The target is a DUF4440 domain-containing protein from Geodermatophilaceae, and its sequence here may cover just one domain. The binding site spans helices, strands and loops, with a hydrophobic patch bordered by charged and polar residues.

Target sequence: MSAGHPQDTQIRALYARYLAGWNQRSGVSVSSVFADDGEMIDLDGTLRSGRLTIAADMRRIFAERSIPTFVGVVRSVRRLTENVAVLHAVAGMVPPGADALDPSLHTVHAITAVEDGGRWRIAVLQSTPARYGGRADALAALTAELEAAR

The starting binder is an antibody Fv: VH: QVQLQQSGPRLVRPSQTLSLTCAISGDSLDKLLVPWSWIRQSPSRGLEWLGRTLYLWFTKNDYAVSVKSRITVNPDTSRNQFTLQLNSVTPEDTALYYCARGPHVGEPDSVGVLLYWGQGTLVTVSS VL: QSALTQPASVSGSPGQSITISCTGTSSDIGGYDEVNWYQQHPDKAPKVLLYEVSKRPSGVSSRFSGSKSGNTASLTISGLQAEDQADYHCSSLADINTVVFGGGTKLTVL

Co-folded model of the target and the binder:
């Protein structure tokens, strides 16, 4: 029973909806997976606090120019408590107008999810650049894995 | 290979706006988290970092305090180039101007290093 | 005035070692390990020589080494050669988003 646990499915679905929101360029869809006081930490350390702030910032981002398309592969889901879980994923981006991932844009996502009132929501999502300096074989393997997941 | 090609007028009259362009080849202005900078050099002040533009979903600019009230750096993603505008110039703005690219996320862990430089443009501010 | 202090000039003979200092404050050199050195020959753009205090890019001779103590960074050139005659500039972060340069040092090889 690999991923048959219902809570693993719900937590993986939060991440899938997050990526789909980006790929659909929908600020409402991106923000909807966050708790009311949920937070997003961007690749440069910029903090967005609260679902409403996330929605407003995503709307501005999607209005200003073309955004890369994300692909993600979940690495793990770990229950810390019955109401708290952590998801780790790797992600890649296809730049606008490109037909392949840009390996220099690979990203690690860490998500803390909480259950409240029977619903799982993202409490914190952090994006971190994936660093592969000097590890060309590992970078190529990750790129191939992400390409296969598209 | 990354190349930065500068262009713009070499003579500007006092009180006018200095405007220079840096065209990028072998790289993209749309890459996330790559800083693109302007620097100038004069005998009296040496190298002086003026400012930079950075893309993370939208444009983020930072400028040196000494020029912050007069400077604008404008990215043009459709032409893969970025410009320097310096308003209200005086003869003290006479300098050799450079554009430069900092590190990409996958490059060495040196924030603030300027890895690739344009050829330089000598701008004289004179009547 | 430059934010970082370098000697205006330094000289040495072929085969000697020389050191160029770059002094700042706890807000820049003392606060970050993001000190860079650039070599600039006449009529050329600066070229990165060292980054992160002491790291050398590919293609830069091991005769160039760097260190930092407190608010002062140092560039050492061992086995001085005629082609080392150039201007040398240090830089540091002043905060995460801004960069400051030293005034530059002219190295003369006698």
């Amino acid at each position: 029973m690999s991923a048959g646990h219902p809570q693993d499915t719900q937590i993986r679905a939060l991440y899938a909806r997050y990526l789909a929101g980006w790929n659909q360029r929908s600020g409402v869809s991106v923000s909807s997976v966050f708790a009311d006081d949920g937070e997003m930490i961007d690749l440069d350390g910029t903090l967005r606090s609260g679902r409403l702030t996330i929605a407003a910032d995503m709307r501005r981002i999607f209005a200003e120019r073309s955004i890369p398309t994300f692909v993600g592969v979940v690495r793990s889901v770990r229950r810390l408590t019955e109401n708290v879980a952590v998801l780790h994923a790797v992600a890649g981006m296809v730049p606008p107008g490109a037909d392949a991932l840009d390996p220099s844009l690979h990203t690690v996502h860490a998500i803390t999810a909480v259950e409240d009132g029977g619903r799982w929501r993202i409490a914190v999502l952090q994006s971190t650049p994936a660093r592969y300096g000097g590890r060309a074989d590992a970078l190529a393997a990750l790129t191939a894995e992400l390409e296969a997941a598209r | 290979q990354v190349q930065l090609q500068q262009s713009g007028p070499r003579l500007v009259r006092p009180s006018q706006t200095l405007s220079l362009t840096c065209a990028i080849s072998g790289d993209s202005l749309d890459k996330l988290l790559v800083p693109w900078s302007w620097i100038r050099q004069s005998p009296s002040r040496g190298l002086e970092w003026l400012g930079r533009t950075l893309y993370l979903w939208f444009t983020k600019n930072d400028y040196a305090v000494s020029v912050k009230s007069r400077i604008t750096v404008n990215p043009d993603t459709s032409r893969n180039q970025f410009t320097l505008q310096l308003n209200s110039v005086t003869p003290e703005d006479t300098a050799l101007y450079y554009c430069a690219r900092g590190p990409h996320v996958g490059e060495p862990d040196s924030v603030g290093v300027l890895l690739y430089w344009g050829q330089g443009t000598l701008v004289t501010v004179s009547s | 005035q430059s934010a970082l202090t370098q000697p205006a000039s330094v000289s040495g003979s072929p085969g000697q070692s020389i050191t160029i200092s770059c002094t700042g404050t706890s807000s820049d050199i003392g606060g970050y390990d993001e000190v860079n050195w650039y070599q600039q020959h006449p009529d050329k753009a600066p070229k990165v020589l060292l980054y992160e205090v002491s790291k050398r890019p590919s293609g830069v001779s091991s005769r160039f080494s760097g260190s930092k103590s407190g608010n002062t960074a140092s560039l050492t050139i061992s086995g001085l050669q005629a082609e080392d005659q150039a201007d040398y500039h240090c830089s540091s972060l002043a905060d995460i988003n801004t960069v400051v340069f030293g005034g530059g040092t002219k190295l003369t090889v006698l």

Binder residues carry the prefix H: (heavy chain) or L: (light chain), and target residues have none. Numbering runs sequentially along each chain, not by an antibody scheme. All structures and outcomes here are computed predictions about the interface, not measurements. Each mutant is built on, and compared with, the best design so far, called the baseline.

## Mutant 1: H:Y55D/L56I

Q: In CDR-H2, H:Y55 rests against R65, while H:L56 touches D42, L43 and D44. What happens when they become aspartate and isoleucine?

A: The result is a predicted loss. The mutant cannot be placed reliably on the target, so there are no new contacts to inspect. Aspartate could in principle pair with arginine, but it may be a poor replacement for a broad ring. Isoleucine's different branching could also contribute.

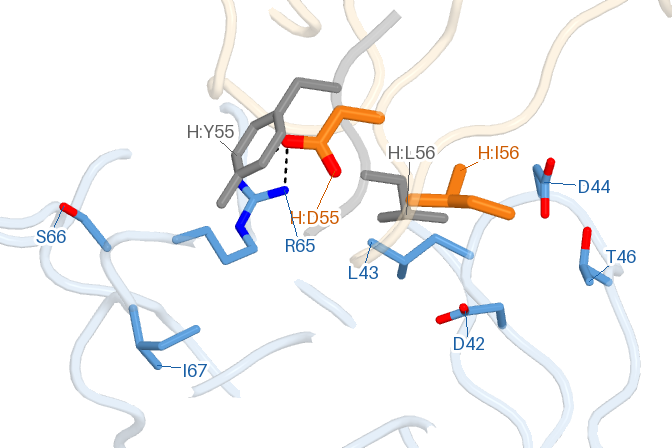
H:Y55D/L56I, with old side chains in gray, new ones in orange, and target residues including D42, L43, D44 and R65 in blue. Dashes in these pictures mark polar contacts in a single prediction; the description keeps to bonds found in a majority of the models.

## Mutant 2: H:V105P

Q: H:V105, in CDR-H3, only grazes S104 and P129. How does proline compare?

A: It ranks higher, and H:V105P joins the baseline. The proline sits against S104, and its backbone forms a hydrogen bond with R131. Because its ring restricts backbone rotation, proline may hold the loop in a shape that suits this edge of the site.

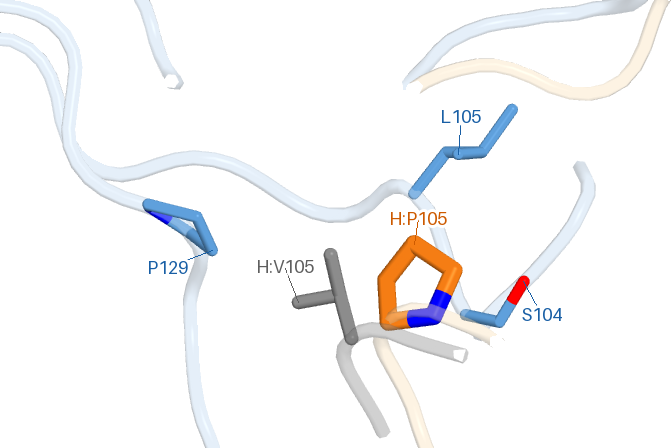
H:V105P beside target residues S104, L105 and P129.

## Mutant 3: H:L33F

Q: H:L33, in CDR-H1, meets the target's L43, leucine against leucine. What does phenylalanine do here?

A: It brings a large predicted loss, with no dependable binding pose. The side chain is still hydrophobic, so shape is the likelier problem: a larger, rigid ring may not fit beside L43.

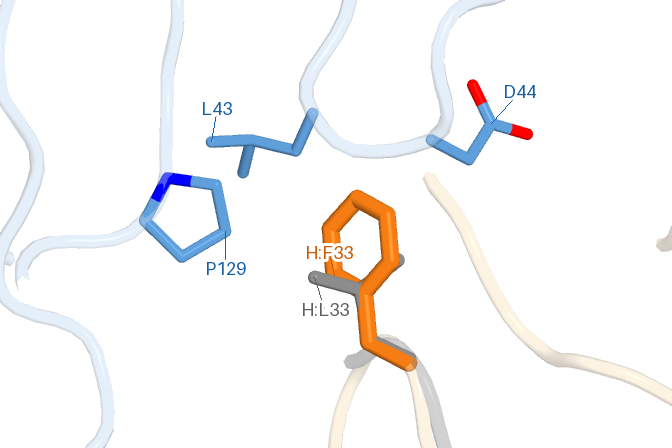
H:L33F overlaid on the baseline pose, with L43, D44 and P129.

## Mutant 4: H:L32F

Q: Next door, H:L32 lies against M93 and L105. How does the same substitution fare there?

A: This mutant ranks lower. The ring keeps both partners and adds L43 and P68, while H:F58 picks up E64. These contacts do not explain the loss, but they show that touching more of the target need not mean fitting it better.

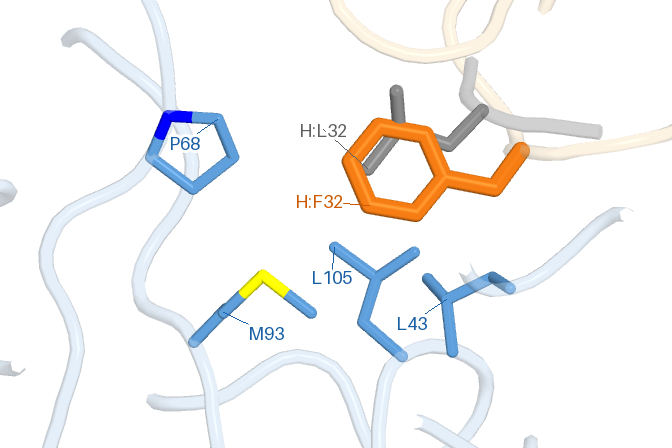
H:L32F among target residues L43, P68, M93 and L105.

## Mutant 5: H:W57Y/K60N

Q: In CDR-H2, H:W57 nestles among W22, I61, I67, P68 and F70 and hydrogen-bonds to D42. H:K60 makes a salt bridge with D44 and a hydrogen bond with T46. What if they become tyrosine and asparagine?

A: The pair is predicted to be strongly deleterious, and no convincing complex emerges. Tyrosine offers less surface to the hydrophobic patch, and asparagine lacks lysine's reach and charge. Either substitution, or both, could be responsible.

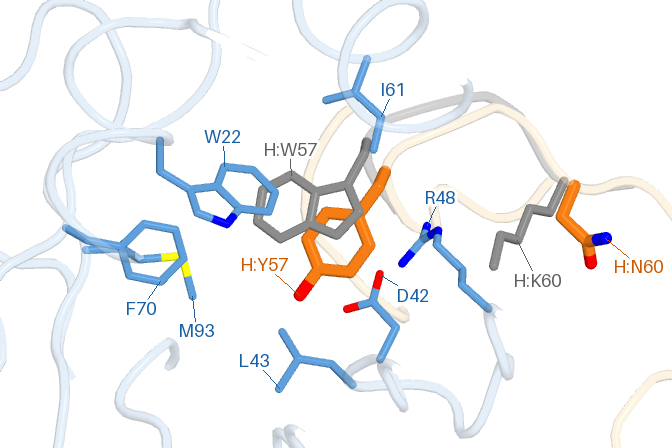
H:W57Y/K60N laid onto the baseline pose, near W22, D42, R48, I61 and F70.

## Mutant 6: H:W57Y/F58I

Q: H:W57, in the hydrophobic patch, again becomes tyrosine. This time H:F58, which leans on the helical residues R60 and I61, also becomes isoleucine. Where does this pair rank?

A: It ranks lower than the baseline. The tyrosine reaches only W22 and I61, and the isoleucine only I61. Farther off, H:P105 gains L105 but loses its bond to R131. Thinner coverage of the patch is a plausible cause, though the two effects cannot be separated.

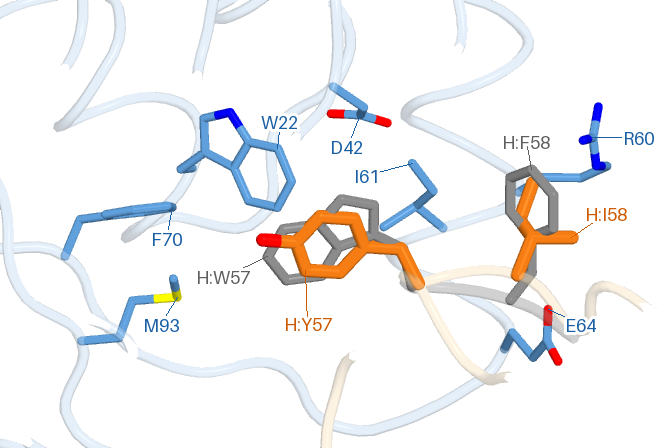
H:W57Y/F58I with target residues including W22, R60, I61 and F70.

## Mutant 7: H:K31M/G106T

Q: H:K31, in CDR-H1, forms a salt bridge with D102 and a hydrogen bond with S104. H:G106, in CDR-H3, just brushes S104. What comes of methionine and threonine at these positions?

A: A large predicted loss follows, and the binder's placement becomes uncertain. Methionine is long like lysine but cannot replace its charged tip. Threonine may also crowd a spot where glycine takes almost no room.

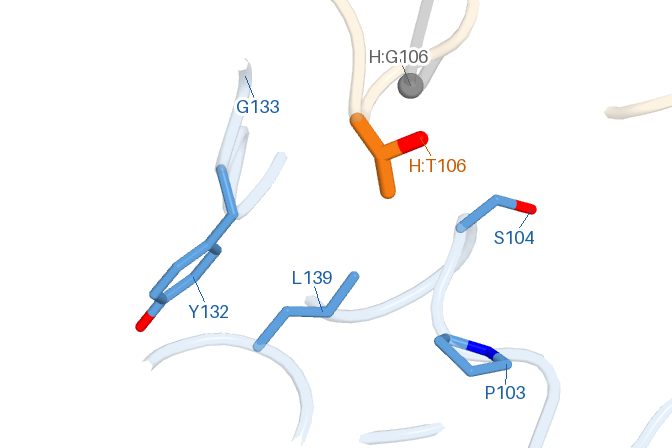
H:G106T near target residues P103, S104, Y132 and G133.

## Mutant 8: H:F58Q/P105F

Q: H:F58 contacts R60 and I61, while H:P105 touches S104 and bonds through its backbone to R131. What is the effect of glutamine at the first and phenylalanine at the second?

A: The combination is predicted to be deleterious. H:Q58 touches I61 and E64, and H:F105 spreads over S104, L105 and P129 without the R131 bond. The added surface may not make up for losing proline's hold on the loop, although the glutamine could share the blame.

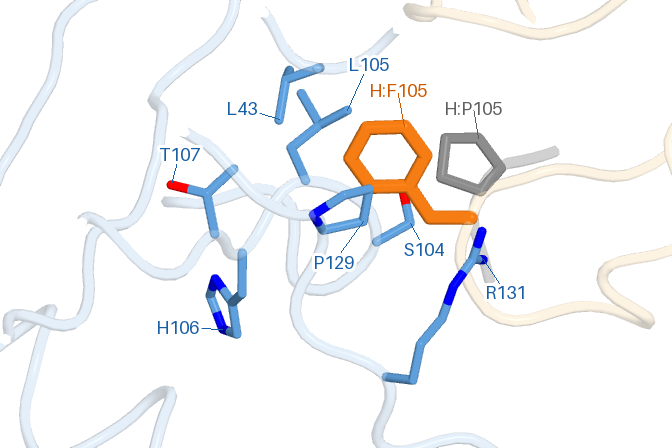
H:P105F with target residues including S104, L105, P129 and R131.

## Mutant 9: H:L29I/V113N

Q: Neither H:L29 in CDR-H1 nor H:V113 in CDR-H3 touches the target consistently. What happens with isoleucine and asparagine in their places?

A: There is a predicted gain, and both substitutions enter the baseline. Neither new residue makes a lasting target contact. However, H:H104 now meets S104, and H:P105 gains P129 while giving up its R131 bond. The effect seems indirect, perhaps a change in how the loops settle, and cannot be assigned to either substitution alone.

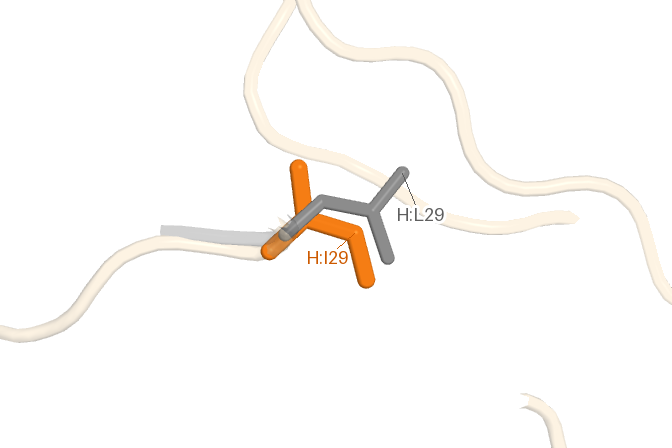
H:L29I, with no target residue near enough to be shown.

## Mutant 10: H:L56I/K60L

Q: H:L56 lies along D42, L43 and D44, and H:K60 pairs with D44 and bonds to T46. How do isoleucine and leucine, respectively, perform?

A: They rank far lower, without a trustworthy pose. Leucine's side chain can form neither of lysine's polar interactions, which probably leaves D44 short of a partner. Isoleucine, branching close to the backbone, may add strain.

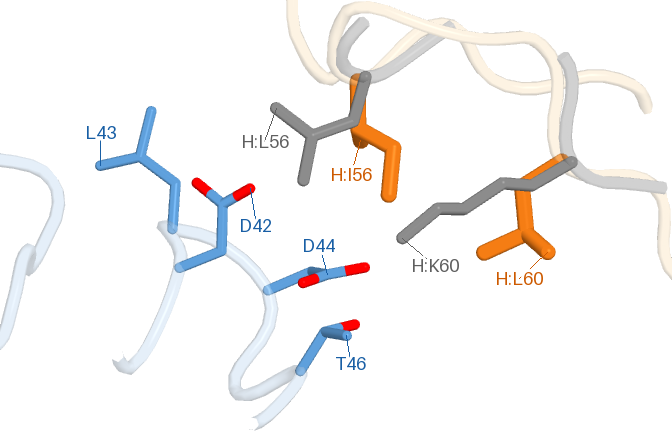
H:L56I/K60L superimposed on the baseline pose, beside D42, L43, D44 and T46.

## Mutant 11: H:Y55T

Q: H:Y55 lies against R65 in a target loop. What does threonine do as the only substitution?

A: It is predicted to be strongly deleterious, leaving no well-defined complex. Here the effect belongs to one position. A tyrosine ring gives arginine a broad, flat surface to lie on, which a small branched side chain probably cannot supply.

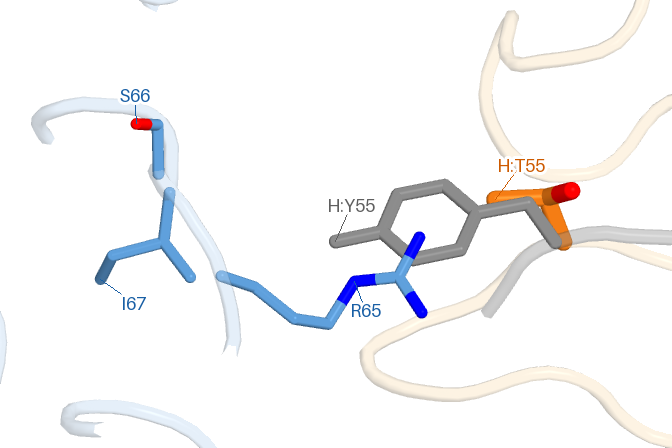
H:Y55T next to target residues R65, S66 and I67.

## Mutant 12: H:W57Y/T59V

Q: In this baseline, H:W57 touches W22, I61, I67 and P68 and bonds to D42, while H:T59, also in CDR-H2, hydrogen-bonds to R65. What if they become tyrosine and valine?

A: The predicted loss is large, and the pose is unresolved. Valine has roughly threonine's shape but no hydroxyl, so the mutant may give up a polar link to R65 along with some of tryptophan's packing.

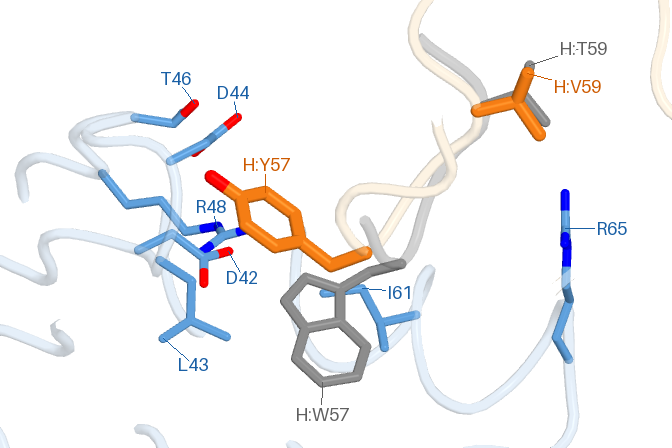
H:W57Y/T59V set on the baseline pose, with D42, L43, I61 and R65.

## Mutant 13: H:D30W/T59W

Q: H:D30, in CDR-H1, holds R65 through a salt bridge, and H:T59 holds it through a hydrogen bond. How does tryptophan at both positions fare?

A: It ranks far lower, and no reliable arrangement is found. The likely costs are the missing negative charge beside R65 and the bulk of two large rings where short polar side chains sit in the baseline.

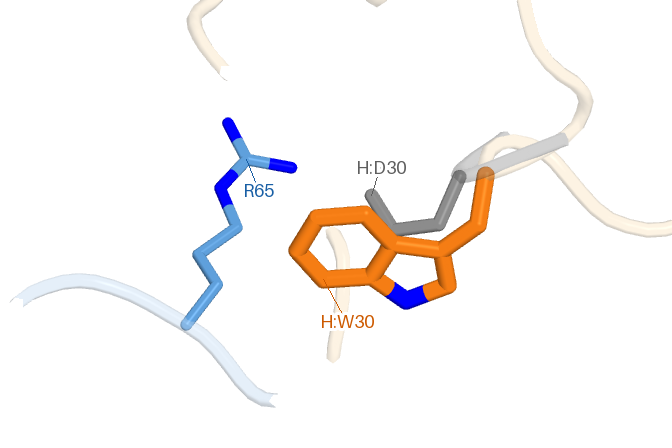
H:D30W overlaid on the baseline pose, next to R65.

## Mutant 14: H:T59S/G106A

Q: H:T59 bonds to R65, and H:G106 skims S104 and A130. Serine removes a methyl group from the first, and alanine adds one to the second. What is the net effect?

A: It is a predicted loss. H:A106 settles against S104, H:L33 gains D44, and H:W57 adds packing with D42 and L43. Yet H:S59 has no consistent partner, and both H:D30 and H:Y55 let go of R65. The unravelling around that arginine probably outweighs the new contacts, whichever substitution sets it off.

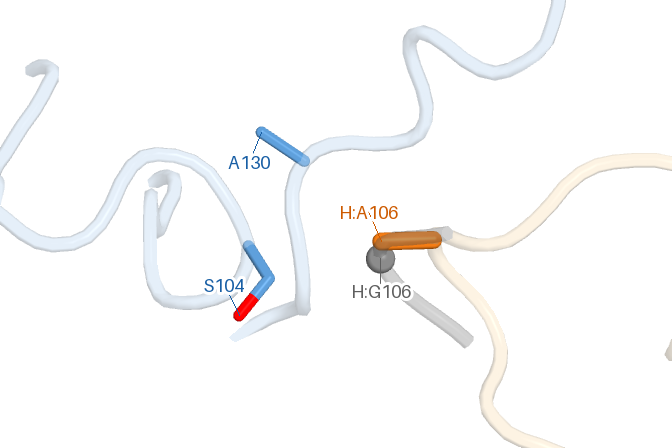
H:G106A with target residues S104 and A130.

## Mutant 15: H:L56M/F58T

Q: H:L56 contacts D42, L43 and D44, and H:F58 rests on R60 and I61. What happens with a flexible methionine at the first and a small threonine at the second?

A: The pair is predicted to be beneficial, and both are carried forward. H:M56 keeps L43 and D44, while H:T58 only grazes R60, I61 and E64. New backbone hydrogen bonds link H:I29 to R65 and H:T59 to E64, and H:K31 reaches L105, although H:W57 loses its bond to D42. Together, the substitutions may let the neighboring backbone sit closer to the target.

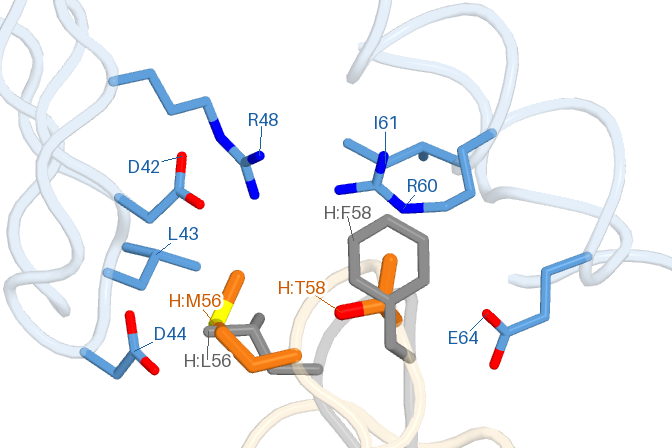
H:L56M/F58T with target residues including L43, D44, R60, I61 and E64.

## Mutant 16: H:W57F/H104N

Q: H:W57 now contacts W22, I61, I67, P68, F70 and M93, and H:H104, in CDR-H3, touches S104. How do phenylalanine and asparagine compare?

A: They produce a large predicted loss. H:F57 retains only W22 and I61, and H:N104 has no stable contact. H:L32 gains L105 and H:T58 gains I61, but H:K31 loses D102, S104 and L105, and H:K60 ends up near the similarly charged R48. A smaller ring may underfill the patch and let the binder shift, with the lost histidine contact possibly contributing.

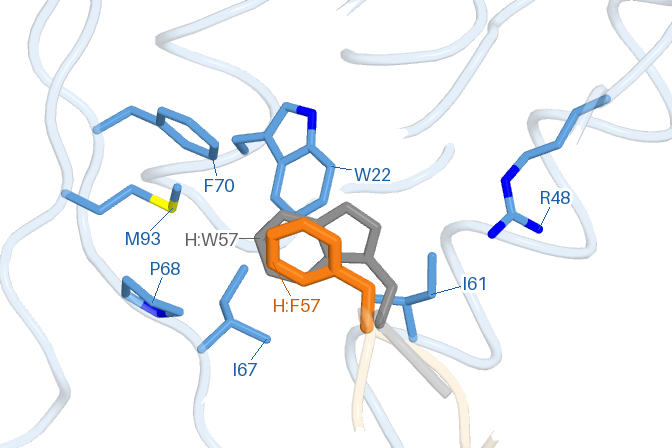
H:W57F amid target residues including W22, I61, I67, P68, F70 and M93.

## Mutant 17: H:K60N/H104T

Q: H:K60 still engages D44 and T46, and H:H104 sits against S104. What follows when they become asparagine and threonine?

A: The mutant ranks far lower and has no clear pose on the target. As in the other mutants that replace H:K60, losing the D44 salt bridge is a likely cause, though each also carries a second substitution.

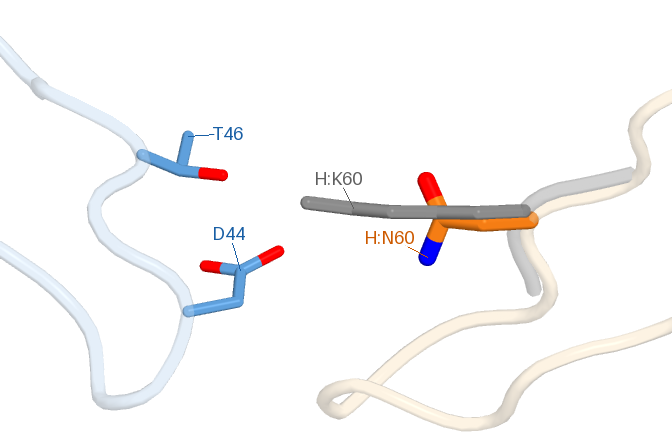
H:K60N laid onto the baseline pose, beside D44 and T46.

## The resulting design

Mutant 15 is the best design overall. It carries H:L29I/L56M/F58T/V105P/V113N, ranks far higher than the start, and has a confidently predicted interface.

Its sequence: VH: QVQLQQSGPRLVRPSQTLSLTCAISGDSIDKLLVPWSWIRQSPSRGLEWLGRTLYMWTTKNDYAVSVKSRITVNPDTSRNQFTLQLNSVTPEDTALYYCARGPHPGEPDSVGNLLYWGQGTLVTVSS VL: QSALTQPASVSGSPGQSITISCTGTSSDIGGYDEVNWYQQHPDKAPKVLLYEVSKRPSGVSSRFSGSKSGNTASLTISGLQAEDQADYHCSSLADINTVVFGGGTKLTVL

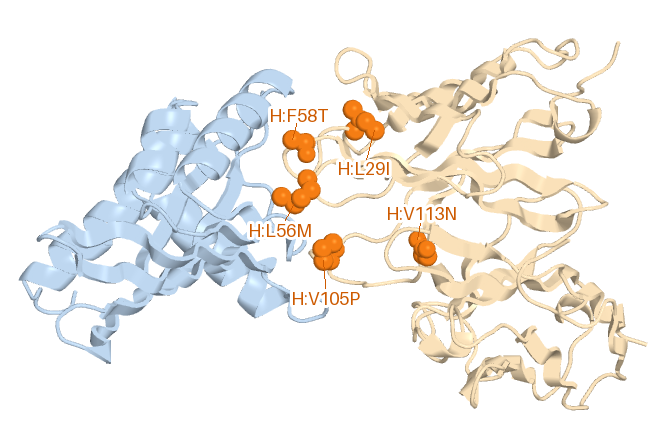
The whole final complex, with the target in pale blue, the binder in pale orange, and side chains that differ from the start as orange spheres.

## What this target wants

The predictions favor a heavy-chain interface with tryptophan at H:57 covering the patch formed by W22, I61, I67, P68, F70 and M93. Every mutant with a smaller ring there ranks lower, although none changes that position alone. Nonaromatic hydrophobic side chains suit the surroundings: leucine at H:32 against M93, leucine at H:33 against L43, and methionine or leucine at H:56 along L43 and D44.

Around the patch, the predictions favor matched charges and polar partners. R65 takes an aspartate at H:30, a tyrosine ring at H:55 and a threonine at H:59, with further packing from framework residue H:T77. Lysines at H:31 and H:60 pair with D102 and D44, respectively.

Loop shape appears to matter too. Proline is favored at H:105, beside the histidine that meets S104, and a small threonine works at H:58 when paired with H:M56. The predictions argue against phenylalanine at H:32 or H:33, and against combinations that enlarge H:G106, neutralize either lysine or disturb the residues gathered around R65.